Fitting a minibinder to a greasy helix with charged edges

How does a small protein cover an oily patch without smothering the charges beside it? That is the problem posed by this site on a bacterial transferase hexapeptide repeat containing protein. A helical stretch presents aromatic and aliphatic side chains, interspersed with lysines and arginines that need water or a polar partner. All structures and outcomes here come from computation, so they are predictions rather than measured affinities.

The target sequence: MLLCIASIDHWLDNVTVKFRQAYFPIKYRLGSCGTNTVFGKGISIEGIGNNIYLGNNVRIGDNVKIICTNESSKIYIGDNSIIYFGSCIDTGPGGSINLGANNTINPYCVIYGHGGLTTGRYVRIASHTVIIPANHIYKDPHKLIAKQGLSKKGIKIEDNVWIGTGSRILDGVNIGHGSVIGAGAVVTKPVPPMAVVTGVPAKIIKMRSE

The starting binder, 70 residues long: MSTPENDEEFAEFFRDFVETDPNPDEPPVDWLRRALSGMYPGDEELADFLDDLAEWSIEDQRRFREAMLA

The predicted pose of the binder on its target:
Amino acid sequence: MLLCIASIDHWLDNVTVKFRQAYFPIKYRLGSCGTNTVFGKGISIEGIGNNIYLGNNVRIGDNVKIICTNESSKIYIGDNSIIYFGSCIDTGPGGSINLGANNTINPYCVIYGHGGLTTGRYVRIASHTVIIPANHIYKDPHKLIAKQGLSKKGIKIEDNVWIGTGSRILDGVNIGHGSVIGAGAVVTKPVPPMAVVTGVPAKIIKMRSE
Amino acid sequence: MSTPENDEEFAEFFRDFVETDPNPDEPPVDWLRRALSGMYPGDEELADFLDDLAEWSIEDQRRFREAMLA
């Protein structure tokens, strides 16, 4: 009975996975969806589905939310990339998110795209990371902050970067290849290739050996 | 009744169902409901998917069936 129950549960998981693979690209009119790309339970896709492009062998975990806000917004997720459960991918109006191949976004990340976000390949983004390519403008003390607009310089993350748990990557930052961002860091300035940065605000504590 | 254990077995099982169904005018979702309801009647997620599919155009239901068979 126990072995029989386990076999039935396995089969039922396969059926619902197959349904989601066939269902989501059609329901949301995705711009593309590659072979062997899978969707978890409770996925939410909002906005302009035709501007969302998923590569091959992409994994979208349970309760992931994907928002491609308007006709000017675009989302690309490269081959073999994994978006773990509970993460949010949100372009913002007119924004873009372009994730390269072989990326991992661990659980409960919030990835914005307002001023544009691009990543290279083999980027590892640990849990609870926030990437936000925008700032509220607050320079005029006589106006509501909500009425002063956003700066949207964008963010670029090069190949083979490891971003530690709970990090904040702020607008205008470029992170050079092979860099390591320490857990809980707040990155406000460019990170040169092969650097290890930590702290609030993040500072270089060493360079990797190469 | 043999229950599929992986995606390949499911595709074969589903294809066999489609090929033996003599009613080409029946919406694909109705056929699929009959095929799956006897096997897993209590799965609320699957039932919700099938209910939503029933509201799709016939063209989209056929695209879904083709995707399931690929």
């Amino acid at each position: 009975m126990l072995l029989c129950i386990a076999s039935i549960d396995h089969w039922l998981d396969n059926v619902t996975v197959k349904f989601r693979q066939a269902y989501f690209p059609i329901k949301y009119r995705l711009g593309s969806c590659g072979t062997n790309t899978v969707f978890g339970k409770g996925i939410s896709i909002e906005g302009i589905g035709n501007n969302i492009y998923l590569g091959n062998n992409v994994r979208i975990g349970d309760n992931v939310k994907i928002i491609c806000t308007n006709e000017s917004s675009k989302i690309y997720i490269g081959d073999n990339s994994i978006i773990y459960f509970g993460s949010c991918i949100d372009t913002g109006p007119g924004g873009s998110i372009n994730l390269g191949a072989n990326n991992t976004i661990n659980p409960y990340c919030v990835i914005y795209g307002h001023g544009g976000l691009t990543t290279g390949r083999y980027v590892r983004i640990a849990s609870h990371t926030v990437i936000i390519p925008a700032n509220h403008i607050y320079k005029d003390p006589h106006k509501l902050i909500a009425k002063q607009g956003l700066s949207k310089k964008g963010i670029k993350i090069e190949d083979n970067v490891w971003i530690g748990t709970g990090s904040r990557i702020l607008d205008g930052v470029n992170i050079g290849h092979g860099s390591v961002i320490g857990a809980g860091a707040v990155v406000t300035k460019p990170v040169p290739p092969m650097a290890v940065v930590t702290g609030v605000p993040a500072k270089i504590i060493k360079m990797r050996s190469e | 009744m043999s229950t599929p254990e992986n995606d390949e077995e499911f595709a074969e099982f589903f294809r066999d169902f489609v090929e033996t169904d003599p009613n080409p005018d029946e919406p694909p979702v109705d056929w699929l409901r009959r095929a799956l309801s006897g096997m897993y009647p209590g799965d609320e997620e699957l039932a919700d998917f099938l209910d939503d599919l029933a509201e799709w155009s016939i063209e989209d239901q056929r695209r879904f069936r083709e995707a399931m068979l690929a």

At the start, the binder's third and fourth helices gather around the target's F19, A22 and Y23, while its first helix lies near target W11 and V15. Each candidate is compared with the parent sequence, meaning the best design so far. Edits always refer to the binder.

The first candidate is F49Q, in the third helix, where the phenylalanine rests against target F19, R20 and Y23. The short version: likely much better binding, and this becomes the parent sequence. Glutamine keeps F19 and Y23 but lets go of R20. Elsewhere, binder Y40 reaches target T16, binder E45 hydrogen bonds to the backbone of target G42, and the binder's N-terminus leaves target W11. A flexible side chain with a polar tip may suit this border between rings and charges.

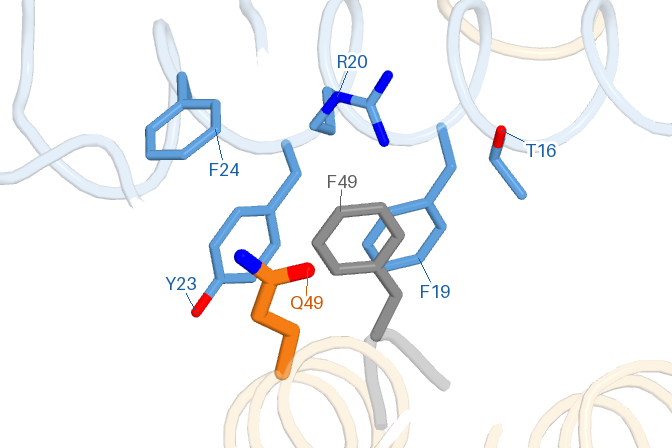
F49Q near target F19, R20 and Y23, with the old side chain in gray, the new one in orange and target residues in blue. In every panel, a dashed line is a polar contact in that particular model; the text follows the consensus of the predictions, so the two can differ.

Next come L36I, E45D and F64R together. L36 grazes target V15 and F19, E45 meets target K41 and G42, and F64 sits against target F19, A22 and Y23. With these edits, the binder is predicted to bind far less strongly, and no reliable pose emerges. Putting a charge into the hydrophobic center is a plausible cause, though the other edits could contribute.

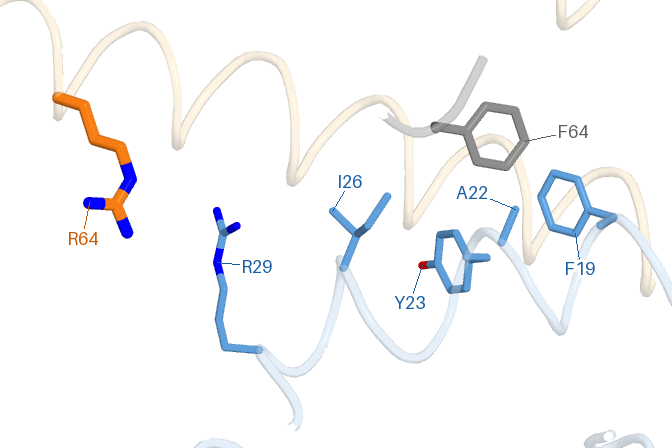
F64R laid onto the parent's pose, beside target F19, A22 and Y23.

M39E changes a second-helix methionine that has no consistent contact with the target in the parent sequence. The edit makes predicted binding weaker. Glutamate finds no partner either, so the contacts leave this result unexplained.

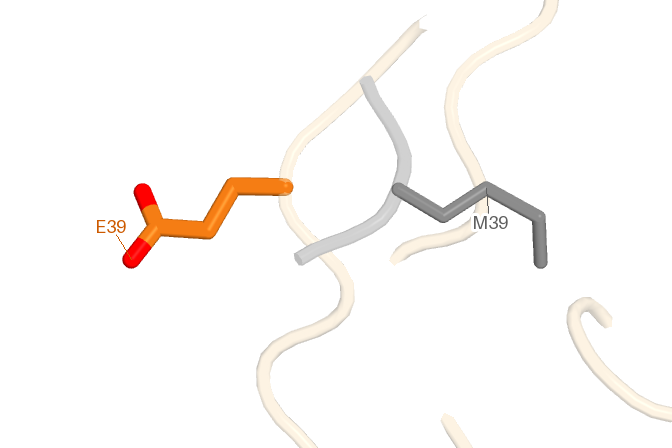
M39E with the old binder laid onto the new pose and no target residue close enough to draw.

Q49Y replaces the glutamine lying against target F19 and Y23. The short version: likely worse binding. Tyrosine touches target R20, as phenylalanine did, and binder E45 trades its hydrogen bond to target G42 for a salt bridge with R20. Binder Y40 also loses target T16. An aromatic ring here seems to favor something like the starting arrangement.

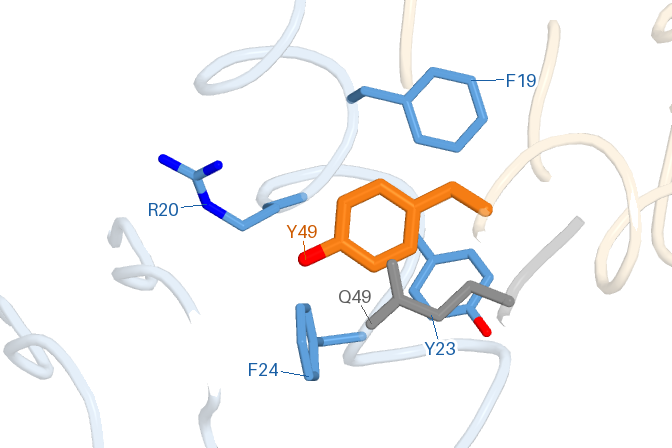
Q49Y among target F19, R20, Y23 and F24.

R63F alters a fourth-helix arginine that leans on target I26 and sits near the like charge of target R29. Edited this way, the binder is expected to bind much less strongly. The pose shifts, phenylalanine only brushes I26, and binder A70 loses its backbone hydrogen bond to target K18. Removing a repulsion looks attractive on paper, but arginine may help hold this helix in position, perhaps by pairing with binder D60 one turn away.

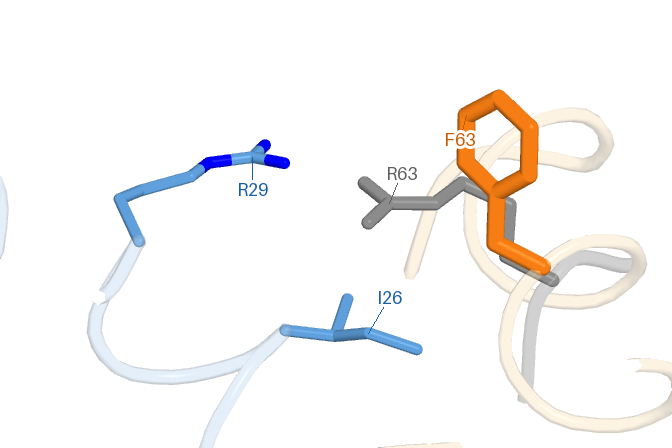
R63F beside target I26 and R29.

The following candidate combines N6D, L50K and D52N. N6 has no regular target contact, L50 touches target F19, and D52 both hydrogen bonds to target Y23 and forms a salt bridge with target K27. The combination makes computed binding much weaker, with no dependable pose. Lysine brings a charge to the F19 patch and asparagine cannot make the salt bridge. Either could be costly, but their effects cannot be separated.

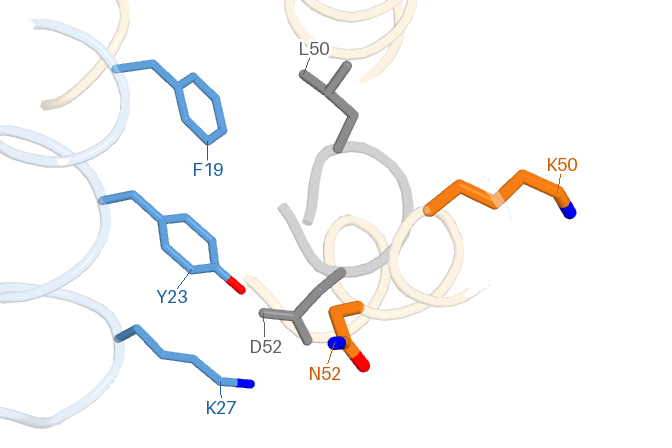
D52N and L50K laid onto the parent's pose, near target F19, Y23 and K27.

R63M, F64Y and M68W all fall in the fourth helix. R63 touches target I26, F64 covers target F19, A22 and Y23, and M68 contacts target K18, F19 and A22. The prediction in brief: far worse binding. The binder again lacks a convincing pose. An added hydroxyl and a bulky indole may overfill the space around A22, although the loss of R63 could also matter.

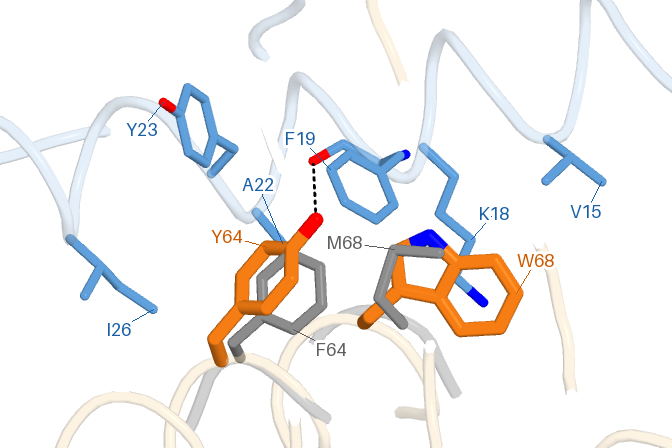
F64Y and M68W facing target K18, F19, A22 and Y23.

G38Q swaps a glycine in the second helix that makes no lasting contact with the target. This binder is predicted to bind more strongly, and it becomes the parent sequence. Glutamine makes no lasting contact either, and binder E45 stops resting on target K41. The benefit may be internal, since glutamine favors a helix much more than glycine does.

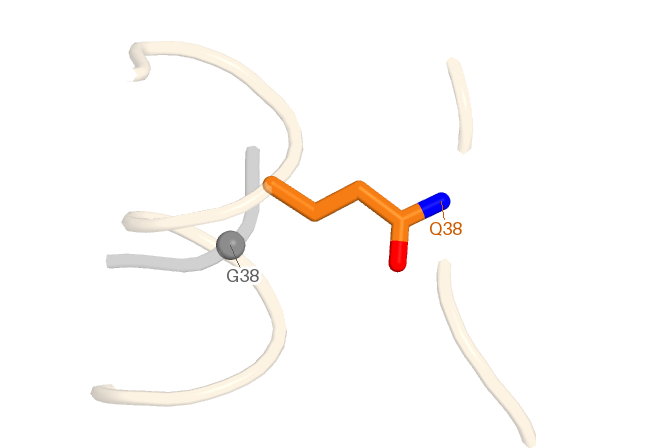
G38Q, with no target residue near enough to draw.

Q49L, W56Q and A70S arrive together. Q49 touches target F19 and Y23, W56 spans target Y23, I26 and K27, and the backbone of A70 hydrogen bonds to target K18. These edits make modelled binding much weaker. The pose moves, leaving L49 with only Y23 and Q56 with only I26, while S70 adds a hydrogen bond to K18. That bond apparently cannot offset the lost packing, though no single edit can be blamed.

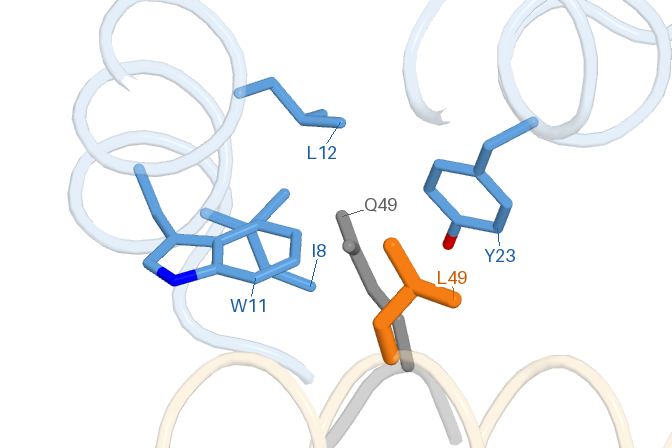
Q49L with the old binder laid onto the new pose, shown with target I8, W11, L12 and Y23.

D43Y changes a loop aspartate that only just reaches target K41. The short version: likely much worse binding. Tyrosine finds no stable contact, and although binder L46 gains target T16, binder D7 loses target V15 and A70 loses its bond to target K18. Aspartate may shape the turn into the third helix, or offer a useful negative charge near K41.

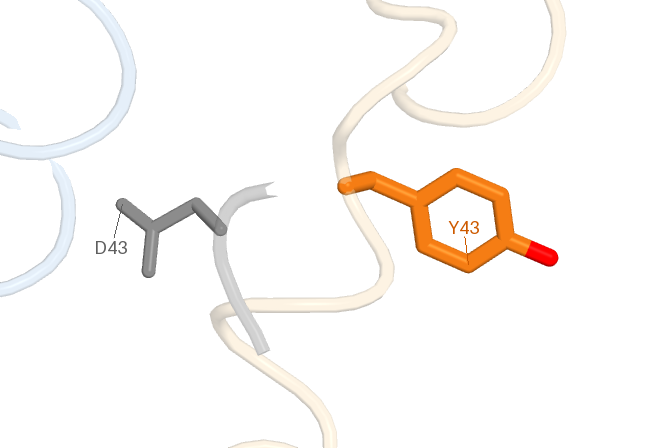
D43Y with the old binder laid onto the new pose and no target residue within drawing range.

Another candidate joins D7E, P27N and P28F. D7 lies against target N14 and V15, while the two second-helix prolines have no persistent target contacts. So edited, the binder is expected to bind more strongly, and all three edits carry forward. E7 merely skims V15, and N27 and F28 stay off the interface, but binder L53 now rests on target F19. Replacing the prolines might let the fold settle differently, but the credit belongs to the group.

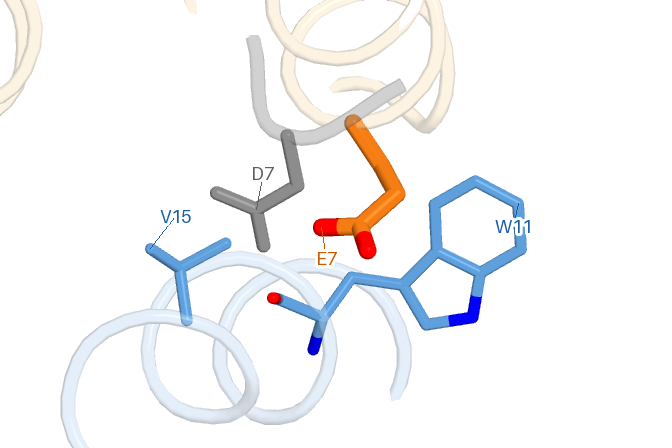
D7E with the old binder laid onto the new pose, near target W11 and V15.

L53Y edits that third-helix leucine against target F19. The edit makes predicted binding weaker. Tyrosine contacts target Y23 instead, suggesting that it does not fit where leucine does.

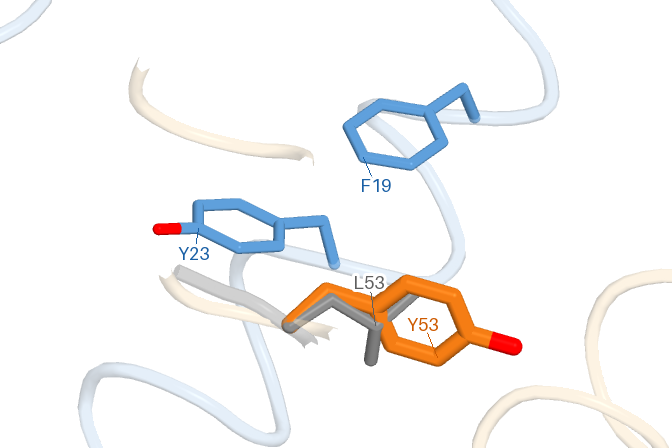
L53Y beside target F19 and Y23.

L53F puts a different ring in place of the same leucine on target F19. The short version: likely no change, so the parent sequence stays. Phenylalanine has no consistent target contact, while binder E7 settles against target N14 and V15. The F19 contact at position 53 thus looks dispensable, and tyrosine's penalty may come from its hydroxyl more than its ring.

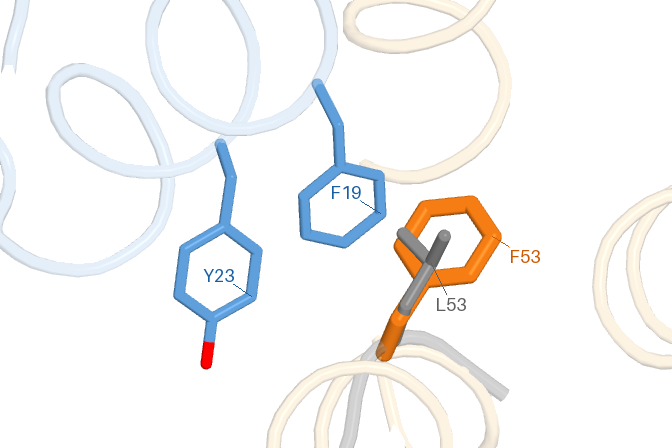
L53F beside target F19 and Y23.

E7L, L36I and A67P touch three helices. E7 skims target V15, L36 now sits against target V15 and F19, and A67 meets target A22. With all three, the binder is predicted to bind far less strongly and has no trustworthy pose. Proline could disrupt the fourth helix just where it meets the target. L36I, which appears in both this and an earlier poorly docked combination, is never tested alone.

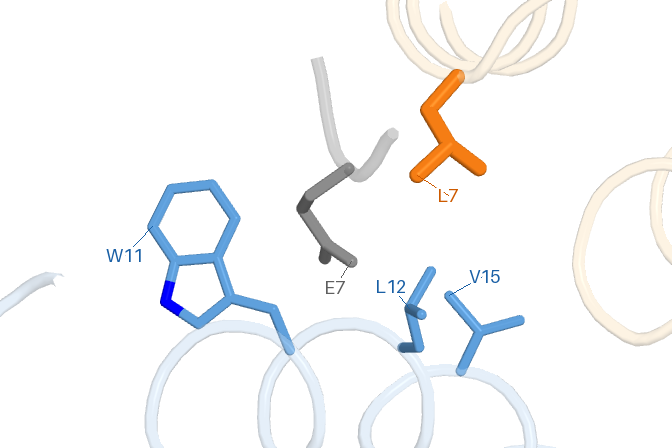
E7L laid onto the parent's pose, near target W11, L12 and V15.

P4A replaces a proline in the first helix that no longer holds a regular target contact. The edit leaves computed binding about the same and is not kept. Alanine also stays clear of the target, with only small contact changes elsewhere, so this position seems to matter little.

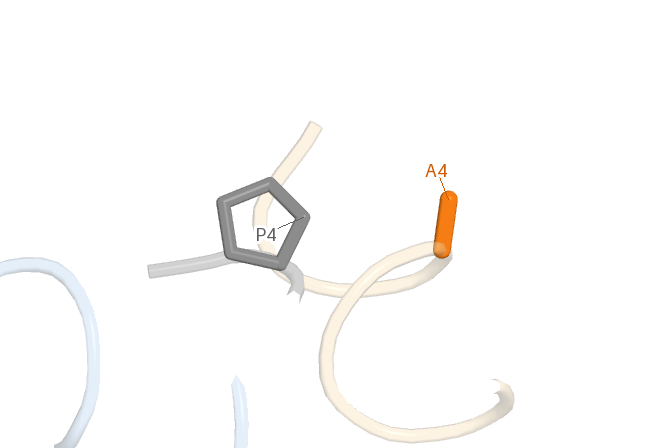
P4A with the old binder laid onto the new pose and no target residue close enough to show.

Q49V changes the glutamine against target F19 and Y23. In short: likely much worse binding. Valine touches the same two residues, but the pose shifts and binder L53 leaves F19. Short, branched and less comfortable in a helix, valine may be unable to reproduce glutamine's fit. Together with phenylalanine and tyrosine, it suggests that hydrophobic contact alone is not enough here.

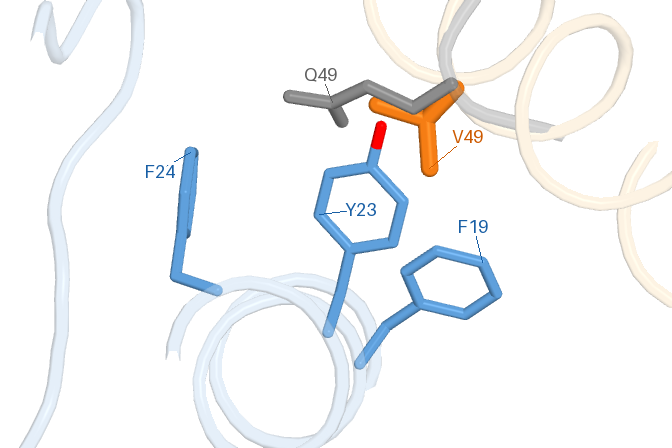
Q49V among target F19, Y23 and F24.

The best design overall carries F49Q, G38Q, D7E, P27N and P28F. It is predicted to bind far better than the starting binder, with a confidently modelled interface.

Its sequence: MSTPENEEEFAEFFRDFVETDPNPDENFVDWLRRALSQMYPGDEELADQLDDLAEWSIEDQRRFREAMLA

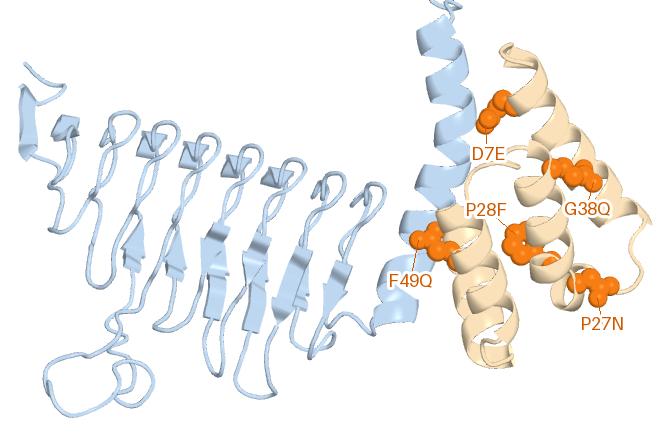
The final complex, with the target in pale blue, the binder in pale orange and the side chains that differ from the start as orange spheres.

For this target, the predictions favor a hydrophobic collar around F19, supplied by binder L36, L46, L50, F64 and M68, with a small A67 against target A22. Binder F10 and Y40 extend the cover to target V15 and T16, and the broad ring of W56 spans target Y23, I26 and K27. At position 49, flexible, polar glutamine is preferred over aromatic rings or valine.

Around the rim, the predictions favor acidic partners: binder D52 for target Y23 and K27, D60 for target R29, and E45 for the backbone of target G42. They also favor keeping binder R63, D43 and M39, despite their modest or absent direct contacts, and glutamine over glycine at position 38. Tyrosine at position 53 is best avoided. So, more tentatively because they appear only in combinations, are new charges or extra bulk in the collar, a smaller residue at position 56, and proline in the fourth helix.